Let me begin with the target, a helix-hairpin-helix motif-containing protein from Bacteria. The chain shown may be only one domain of it.

Target sequence: MIAYQTAYLKAHYPAQFLAALLSCDVDNTDKVVKYINECKQMSIPVLPPDINESHHDFTVINDRIRFGLAAVKNVGGSAWIP

The binder was an antibody Fv, a heavy and a light variable domain.

Starting design, VH then VL: VH: EVQLVQSGAEVKKPGASVKVSCKASGYIFTEYTIYWVRQAPGQGLEWIGEIFPLNDQTNFNEKFKSRATLTVDTSTSTAYLELSSLRSEDTAVYYCARGIPMDYWGQGTLVTVSS VL: DIQMTQSPSSLSASVGDRVTITCKASQNVDIYLAWFQQKPGKAPKGLIYSADRLQSGVPSRFSGSGSGTDFTLTISSLQPEDFATYYCQQSGGESLTFGQGTKVEIK

Co-folded model of the target and the binder:
């Protein structure tokens, strides 16, 4: 049941799904890098942080994901670079 | 078959408002963002804004933010652009498009603003 | 806003020519660059997304390349139906912006 619901959300709402995963794993650099790469493979833009626009968590701007300020502080800038 | 069918051409006077509709069919309307793009005669493409029908989240080109309103009616799978305080430079063909990438486009709606 | 500059603004070419159109972003947009074709009186048609991925139903003579700020659309052998205006469009920023367009005309 949970695996079906996860697959359904990823298939139908991939930006929301990946943003939730990124926010849940914000302290895990390896997973953040993994999910950012998955975003690229799915053609989902990940916007760089903007101190004026970014929030604590990863946020969804329609089809795009904005990098959260907590991810910058916790995993450093290397999460940006493949 | 994915289709976006837009409302017909409009002629407006300066200072009026216009509301353009975009009826979607052939896919689950709430799963894709609707983008609005315009093209003045002889000019390039200009993004106006976008709306995600599931939660009504919008994002606007700053140029239009004070005059543009984007709404959806999920019961009819229809998106709307309303542009107020019209000027002659708002004369353009207005397009709706689905998603990124913008893989399906409406046929366009000509809005003419003249005294 | 991220400005997109296309080169050239127009070109004349013959059927069978290799055509190259460039697009430069004022800021890094990673791979989030699309190419569109538009014929007079028609809506734009998507050709390339994510810099180099061909949209379904688009002939293989169209290809895209680049990342970051510099992008190229190539038509390997121009056909009569390819005379149109081409636009690049970035989605790597908060705003979406289009290049000014490149008109490809019959020589």
């Amino acid at each position: 049941m949970i695996a079906y619901q996860t697959a359904y959300l990823k298939a139908h709402y991939p930006a929301q799904f990946l943003a939730a995963l990124l926010s849940c794993d914000v302290d895990n650099t390896d997973k953040v890098v993994k999910y950012i790469n998955e975003c690229k493979q799915m053609s989902i833009p990940v916007l760089p942080p903007d101190i004026n626009e970014s929030h604590h968590d990863f946020t969804v701007i329609n089809d795009r994901i904005r990098f959260g300020l907590a991810a910058v502080k916790n995993v450093g800038g290397s999460a940006w670079i493949p | 078959e994915v289709q976006l069918v837009q409302s017909g051409a409009e002629v407006k006077k300066p200072g009026a408002s216009v509301k353009v509709s975009c009826k979607a069919s052939g896919y689950i309307f709430t799963e894709y963002t609707i983008y609005w793009v315009r093209q003045a005669p002889g000019q390039g493409l200009e993004w106006i804004g976008e709306i995600f029908p599931l939660n009504d989240q919008t994002n606007f080109n700053e140029k239009f933010k004070s005059r543009a309103t984007l709404t959806v009616d999920t019961s009819t799978s229809t998106a709307y652009l309303e542009l107020s305080s019209l000027r002659s430079e708002d004369t353009a063909v207005y397009y709706c498009a689905r998603g990124i990438p913008m893989d399906y486009w409406g046929q366009g709606t000509l809005v003419t603003v003249s005294s | 806003d991220i400005q997109m500059t296309q080169s050239p603004s127009s070109l004349s070419a013959s059927v069978g020519d290799r055509v190259t159109i460039t697009c430069k972003a004022s800021q890094n947009v990673d791979i989030y660059l699309a190419w569109f074709q538009q014929k007079p009186g028609k809506a734009p048609k998507g050709l390339i997304y994510s810099a180099d991925r061909l949209q379904s139903g688009v002939p293989s003579r169209f290809s895209g390349s680049g990342s970051g700020t510099d992008f190229t659309l190539t038509i390997s052998s121009l056909q009569p139906e390819d005379f149109a205006t081409y636009y690049c469009q970035q989605s790597g920023g908060e705003s979406l912006t289009f290049g000014q367009g490149t008109k490809v005309e019959i020589k």

I number each chain sequentially. Binder residues carry the prefix H: or L:, and residues without a prefix belong to the target. The structures and the verdicts were all computed, and no experiment stands behind them.

The starting design sat across a mixed surface. The heavy chain covered one side. In CDR-H1, H:E31 hydrogen-bonded to H12 and packed on H12 and Y13, while H:T33 and H:Y35 hydrogen-bonded to D63. In CDR-H2, H:E50 made a salt bridge with R64, H:F52 lay on Y13 and Q16, H:Q57 hydrogen-bonded to the backbone of V60 and N62, and H:N59 packed on I61. From CDR-H3, H:I100 packed on D63.

The light chain covered the helix end at K40 and Q41 and the loop after it, S43 to P45. L:D30 paired with K40, L:Y32 lay on the loop, and L:R53 hydrogen-bonded along it. L:E94 made a salt bridge with R66 but also sat close to the acids D50 and E53. In each mutant, try to guess the verdict before I give it.

## Mutant 1: H:N59L/L:R53L/L:S95A

These replacements fell in CDR-H2, CDR-L2 and CDR-L3. H:N59 packed on I61. L:R53 hydrogen-bonded to S43 and to the backbone of K40 and Q41. L:S95 only brushed R64.

The calculation saw no real change in predicted affinity, so the starting design remained the parent sequence. H:L59 grazed I61, N62 and R64, L:L53 kept only a light touch on S43, and L:A95 had no steady partner. Arginine's hydrogen bonds were gone without a visible penalty, and the contacts don't explain why.

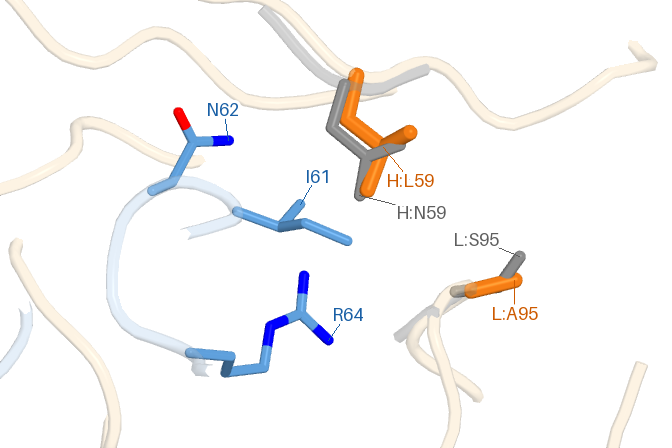
H:N59L and L:S95A near target residues I61, N62 and R64, with the old side chains gray, the new ones orange and the target's residues blue. Only one of the repeated predictions is pictured each time, with dashes for its possible hydrogen bonds; the text follows the consensus of the predictions, so the two can differ.

## Mutant 2: L:Y32R/L:L96F

L:Y32, in CDR-L1, packed on S43, I44 and P45 and hydrogen-bonded to the backbone of I44. L:L96, in CDR-L3, made slight contact with R64.

This mutant was strongly disfavored by the calculation, and the parent sequence stayed put. The model gave no trustworthy placement for it, so there are no new contacts to read. One plausible factor is that arginine brought a positive charge, in place of an aromatic ring, to a site near K40. L:L96F may have contributed as well.

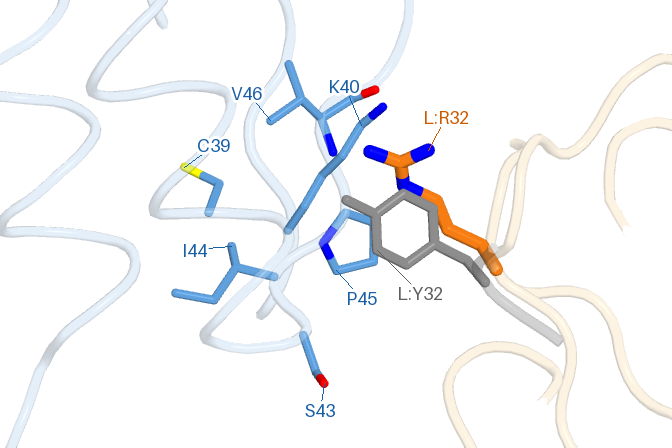
L:Y32R laid onto the earlier design's pose, beside target residues C39, K40, S43, I44, P45 and V46.

## Mutant 3: L:Y32W

The same tyrosine was replaced again, this time alone and by a larger aromatic residue. It still had its packing on S43, I44 and P45 and its hydrogen bond to the backbone of I44.

The mutant was a better predicted binder, and it became the parent sequence. L:W32 lost the hydrogen bond but kept the packing and added K40. Elsewhere, H:Q57 now packed on N62. The larger aromatic surface probably made up for the lost hydrogen bond.

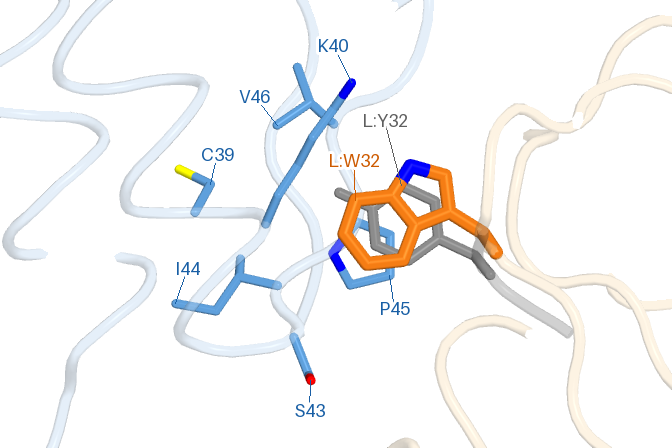
L:Y32W against target residues C39, K40, S43, I44, P45 and V46.

## Mutant 4: H:E50T/H:N59L/L:D30T

Two acids were replaced here, along with an asparagine. H:E50 made a salt bridge with R64 and also hydrogen-bonded to and packed on N62. L:D30 made a salt bridge with K40 and packed on P82. H:N59 packed on I61.

The replacements were predicted to destabilize the complex severely, and the parent sequence was kept. No reliable pose came out. Threonine is uncharged, so neither salt bridge could have survived, and that is a reasonable suspicion for the result. The mutant can't say which acid mattered more.

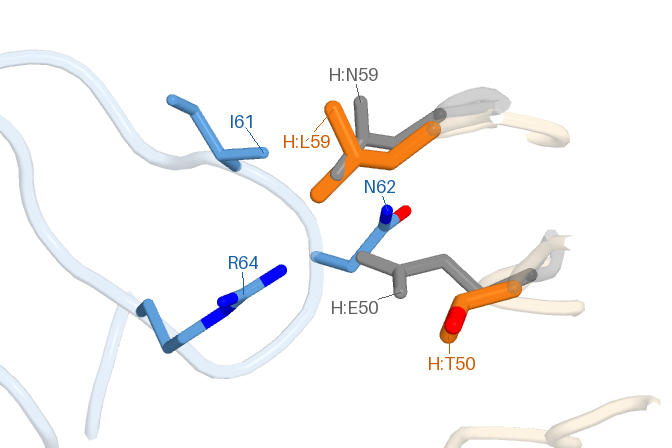
H:E50T and H:N59L laid onto the earlier design's pose, near target residues I61, N62 and R64.

## Mutant 5: L:I31G

L:I31 sits in CDR-L1, between the aspartate and the tryptophan. Its side chain packed on K40, and glycine replaced it with nothing else changed.

Predicted affinity was far lower, and the parent sequence did not move. The model could not place this mutant with confidence either. Glycine has no side chain to offer K40, which may be part of the reason, though one lost contact seems a small cause for so large a drop.

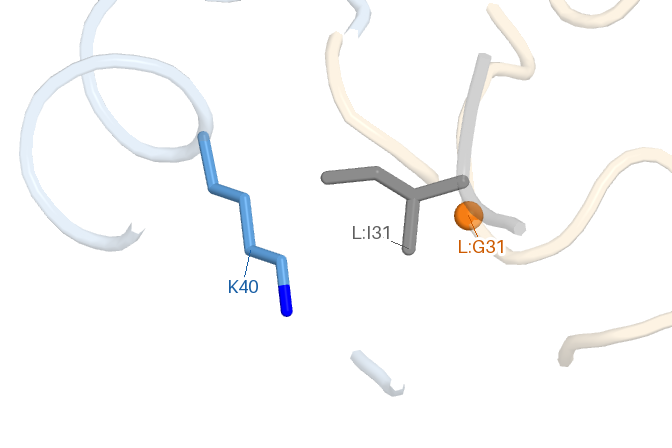
L:I31G beside target residue K40.

## Mutant 6: H:F52N/H:Q57M

Both replacements were in CDR-H2. H:F52 packed on Y13 and Q16. H:Q57 hydrogen-bonded to the backbone of V60 and N62 and packed on N62.

The pair was favored by the calculation and became the new parent sequence. H:N52 moved its contact to N62, and H:M57 packed on I61 and N62. The glutamine's hydrogen bonds were gone, as was the packing of H:I100 on D63. Methionine's nonpolar side chain suits I61, which may have helped, but the two changes were never separated.

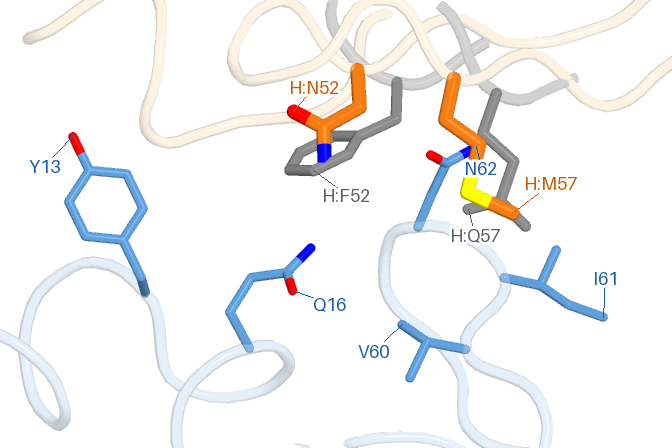
H:F52N and H:Q57M near target residues Y13, Q16, V60, I61 and N62.

## Mutant 7: H:E31S/L:E94L

Here a glutamate was replaced on each chain. H:E31 hydrogen-bonded to H12 and packed on H12 and Y13. L:E94 made a salt bridge with R66, packed on I61 and hydrogen-bonded to R64 through its backbone, but it lay close to the like-charged D50.

The mutant was a better predicted binder, and it was carried forward as the parent sequence. H:S31 hydrogen-bonded to the backbone of H12 and still packed on that residue. L:L94 kept I61 and the backbone hydrogen bond while giving up the salt bridge. H:I28 now packed on H12, and H:E50 lost its salt bridge with R64. Relief from the repulsion at D50 is a likely contributor, though credit has to be shared between the two replacements.

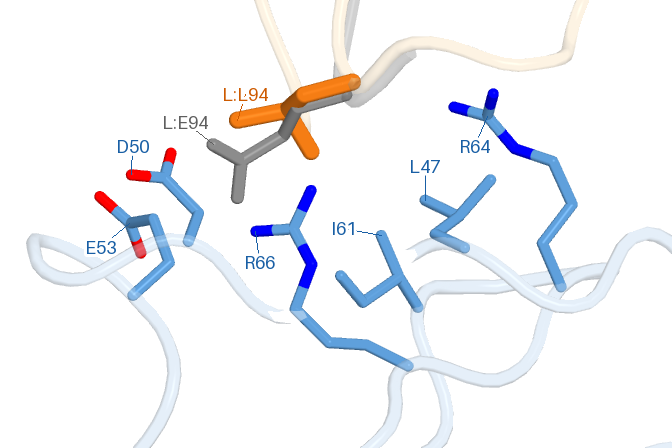
L:E94L among target residues L47, D50, E53, I61, R64 and R66.

## Mutant 8: H:S31D/L:S91D

H:S31 held the backbone of H12 and packed on the residue. L:S91, in CDR-L3, hydrogen-bonded to R64 through its own backbone. Each serine became an aspartate.

The mutant was a far poorer predicted binder, and the parent sequence stood. On paper the new contacts looked attractive: L:D91 formed a salt bridge with R64, H:D31 hydrogen-bonded to H12, and H:E50 regained R64. Against that, H:I28 lost H12, H:T30 lost its hydrogen bond to Y13, and H:I100 came off P45. The contacts alone don't account for the size of the drop.

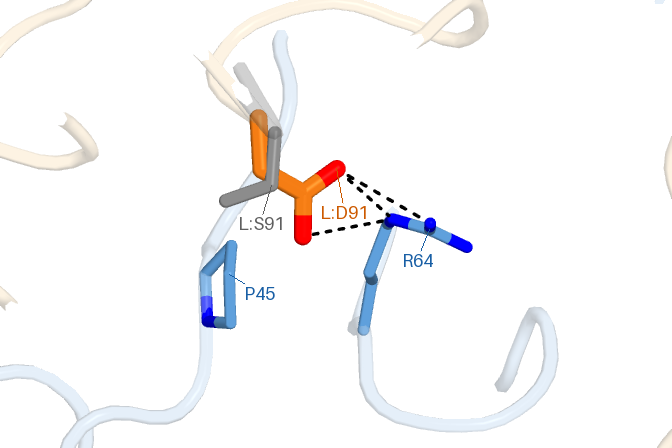
L:S91D near target residues P45 and R64.

## Mutant 9: L:S91D/L:L94I

L:S91D returned, now beside a second CDR-L3 replacement. The serine again offered its backbone hydrogen bond to R64. L:L94 packed on I61 and also reached R64 through its backbone.

Predicted affinity fell sharply, and the parent sequence was unchanged. This time L:D91 made only slight contact with P45, L47 and R64, with no salt bridge. L:I94 kept the backbone hydrogen bond but lost I61. The missing nonpolar contact may have cost something. Aspartate at L:91 had now appeared in both of these poor mutants, never alone.

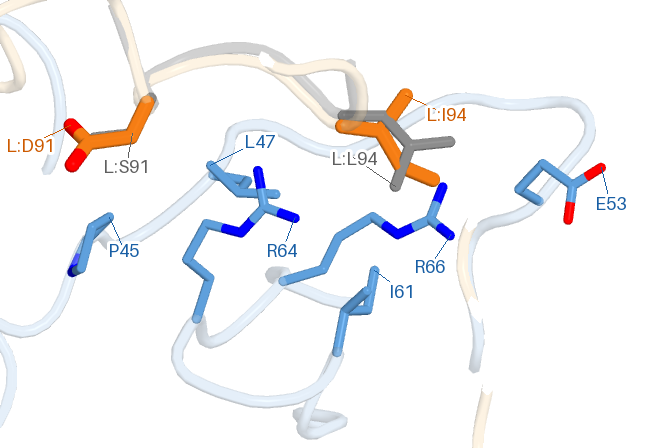
L:S91D and L:L94I around target residues P45, L47, E53, I61, R64 and R66.

## Mutant 10: H:G99L

H:G99 sits in CDR-H3 and made little more than a glancing contact with D63. Leucine replaced it, alone.

This was disfavored by the calculation, plainly though not drastically, and the parent sequence was retained. The leucine found no steady partner on the target. H:E50 recovered its salt bridge with R64 and H:I100 packed on R64, but H:S31 stopped packing on H12 and L:S91 lost its backbone hydrogen bond. The added bulk probably disturbed its surroundings without earning a contact of its own.

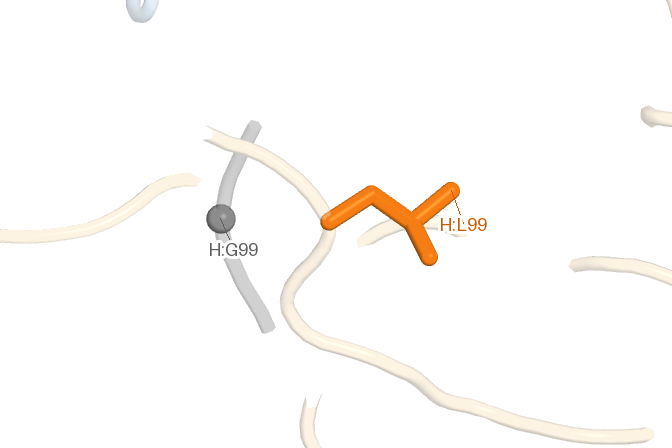
H:G99L with the old binder laid onto the new pose, where no target residue is close enough to be drawn.

## Mutant 11: L:D30V/L:W32M

Both replacements fell in CDR-L1. L:D30 made its salt bridge with K40 and packed on P82. L:W32 covered K40, S43, I44 and P45.

The mutant was predicted to destabilize the complex by a wide margin, so the parent sequence held. Again the model offered no dependable pose. Valine can't pair with a lysine's charge, and methionine is not aromatic. Either loss could plausibly have hurt, and the mutant doesn't divide the blame.

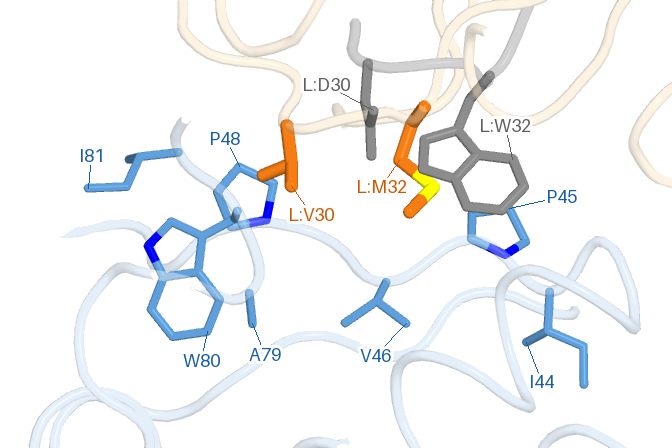
L:D30V and L:W32M near target residues I44, P45, V46, P48, A79, W80 and I81.

## Mutant 12: H:N59L

This CDR-H2 replacement had already appeared in company, and now it was tested alone. In the current parent sequence, H:N59 only skimmed I61, N62 and R64.

Predicted affinity was essentially level, and the parent sequence was not replaced. H:L59 skimmed the same residues. With the contacts so alike, a flat result is what one might expect.

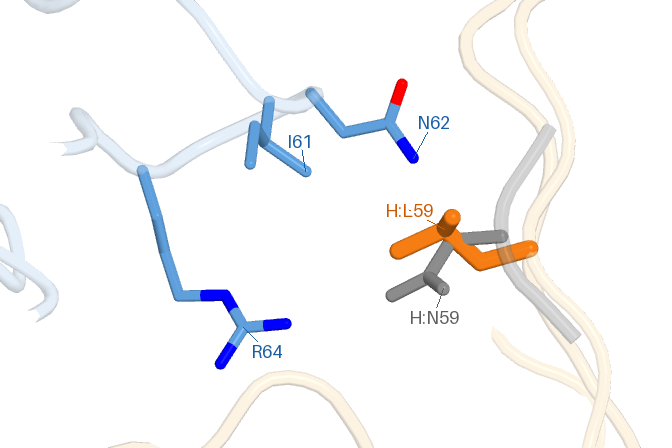
H:N59L near target residues I61, N62 and R64.

## Mutant 13: H:S31T/H:G99M

H:S31 hydrogen-bonded to the backbone of H12 and packed on it. H:G99 merely grazed D63. The replacements were a slightly larger hydroxyl residue and a much larger nonpolar one.

The calculation rated this a far poorer predicted binder, and the parent sequence remained. H:T31 packed on H12 and Y13 but lost the hydrogen bond. H:M99 found no steady contact, and L:S91 lost its backbone hydrogen bond to R64. As with leucine, bulk at H:99 gained nothing on the target and may have done harm. How much H:S31T added is unknown.

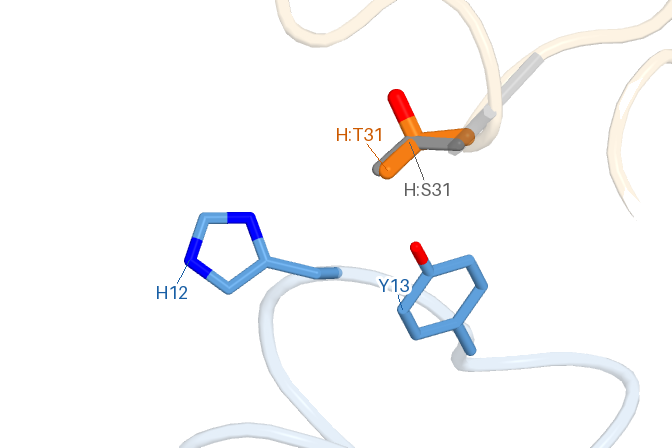
H:S31T beside target residues H12 and Y13.

## Mutant 14: H:P101L/L:I31E/L:W32F

H:P101, in CDR-H3, had no steady target contact, and by this stage neither did L:I31. L:W32 still packed on K40, S43, I44 and P45.

The calculation found the mutant about equal to the parent sequence, which therefore stayed. L:F32 kept all of the tryptophan's contacts, L:E31 packed on K40, and H:L101 lightly touched S43. H:E50 regained R64 and L:L94 reached L47, while hydrogen bonds from H:S31 and L:R53 were lost, along with the packing of L:Y49 on S43. Phenylalanine is also aromatic, which probably explains why that site held its contacts.

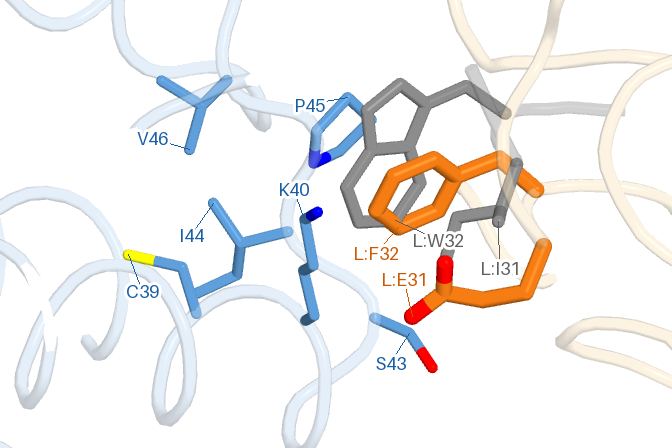
L:I31E and L:W32F around target residues C39, K40, S43, I44, P45 and V46.

## Mutant 15: H:S31Y/H:I100R

H:S31 again gave up its hydrogen bond to the backbone of H12 and its packing there. H:I100 packed on P45 and hydrogen-bonded to D63 through its backbone.

Predicted affinity was lower, and the parent sequence survived. H:Y31 hydrogen-bonded to Y8 and packed on H12 and Y13, a respectable set of contacts. H:R100 packed on D63 without a salt bridge, and the contact with P45 was gone. Trading a nonpolar side chain for a charged one beside a proline may have been the weak point, but the pair was not split.

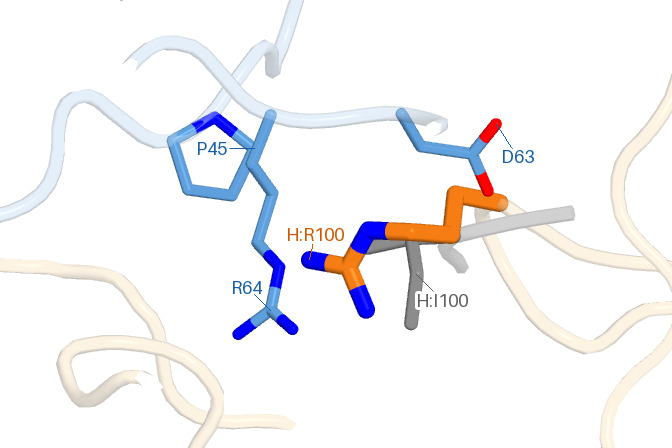
H:I100R near target residues P45, D63 and R64.

## Mutant 16: H:I28K/H:T33N/L:R53Y

H:I28 packed on H12. H:T33 packed on N62 and hydrogen-bonded to D63. L:R53 hydrogen-bonded to S43 and to the backbone of K40 and Q41, and it packed on Q41.

The mutant was strongly disfavored by the calculation, leaving the parent sequence as it was. No confident placement emerged. Lysine is a poor stand-in for isoleucine's nonpolar contact, which may have counted. Losing L:R53 is a less complete explanation, since leucine there, in company, had cost nothing visible.

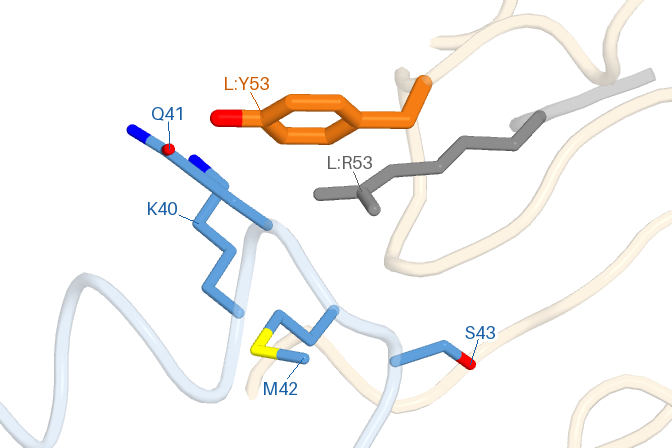
L:R53Y beside target residues K40, Q41, M42 and S43.

## Mutant 17: H:N59L/L:W32F/L:S91F

Two familiar replacements joined a new one. H:N59 skimmed I61, N62 and R64, L:W32 covered K40, S43, I44 and P45, and L:S91 gave its backbone hydrogen bond to R64.

The mutant was predicted to stabilize the complex, and it became the parent sequence. L:F91 packed on S43 and P45, L:F32 kept the tryptophan's contacts, and H:L59 now packed on I61. H:E50 regained its salt bridge with R64, and L:L94 reached L47. H:I100 lost P45, L:Y49 lost its packing on S43, and L:R53 lost its hydrogen bond there. An aromatic ring against P45 is a sensible partner, so L:S91F may have helped, but it was never tested alone.

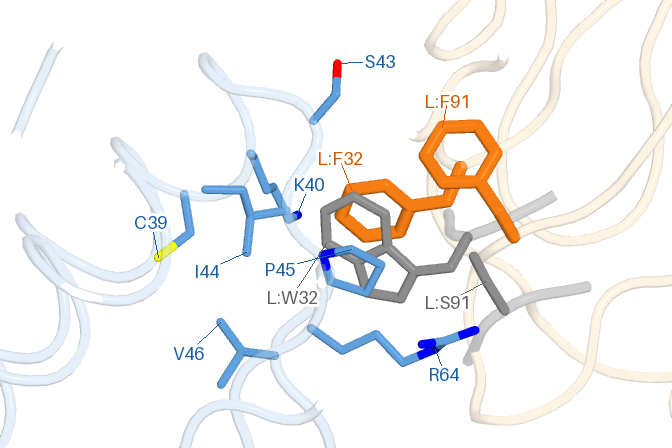
L:W32F and L:S91F near target residues C39, K40, S43, I44, P45, V46 and R64.

## Mutant 18: H:T33Y/H:Y35E

Both replacements lay in CDR-H1, facing D63. H:T33 hydrogen-bonded to it and packed on N62, and H:Y35 hydrogen-bonded to it as well.

The mutant was a far poorer predicted binder, and the parent sequence was kept. The model did not settle on a believable pose. Glutamate would have placed a negative charge near the negative D63, a likely source of trouble, though H:T33Y could have contributed.

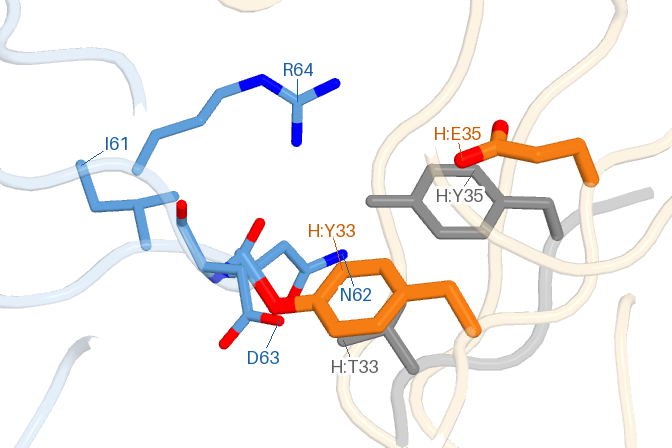
H:T33Y and H:Y35E near target residues I61, N62, D63 and R64.

## The final design

The last parent sequence, from H:N59L/L:W32F/L:S91F, was the best of the series.

Final design, VH then VL: VH: EVQLVQSGAEVKKPGASVKVSCKASGYIFTSYTIYWVRQAPGQGLEWIGEINPLNDMTLFNEKFKSRATLTVDTSTSTAYLELSSLRSEDTAVYYCARGIPMDYWGQGTLVTVSS VL: DIQMTQSPSSLSASVGDRVTITCKASQNVDIFLAWFQQKPGKAPKGLIYSADRLQSGVPSRFSGSGSGTDFTLTISSLQPEDFATYYCQQFGGLSLTFGQGTKVEIK

It was a far better predicted binder than the starting design, with moderate confidence in its modelled interface. It differed by H:E31S, H:F52N, H:Q57M, H:N59L, L:Y32F, L:S91F and L:E94L.

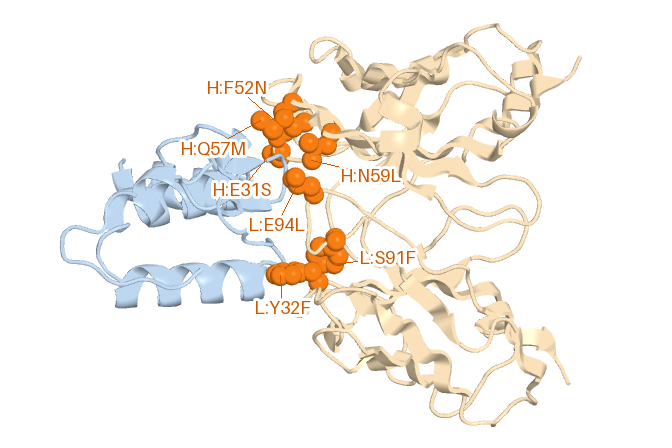
The whole final complex, with the target pale blue, the binder pale orange and the side chains that differ from the start as orange spheres.

## What this target wants from a binder

The predictions favored an aromatic side chain at L:32, against K40 and the S43 to P45 loop. Tyrosine, tryptophan and phenylalanine all served there, while arginine and methionine appeared only in mutants that fell badly, each with a second replacement. At L:91, phenylalanine came with a gain and aspartate with two steep losses, always in company.

Acids at H:50 and L:30 suited R64 and K40, and the mutants that removed them did badly, though never one acid at a time. Still, the H:E50 salt bridge also returned in several poor mutants, so it was no guarantee of a good verdict. At L:31, glycine alone was very costly, while glutamate was tolerated in company.

Near I61, the predictions favored nonpolar side chains: methionine at H:57 and leucine at L:94, each credited jointly with a partner. H:59 was forgiving, and leucine there was neutral on its own. Serine at H:31 arrived with a gain, while aspartate, threonine and tyrosine all came in losing pairs.

The predictions also favored keeping H:T33 and H:Y35 at D63, H:I28 on H12, and isoleucine at H:100, with the caution that each was tested only in combination. H:99 favored glycine, since leucine alone lowered predicted affinity. What to avoid, then, is bulk at H:99, an acid facing D63 or D50, and the loss of the aromatic ring at L:32.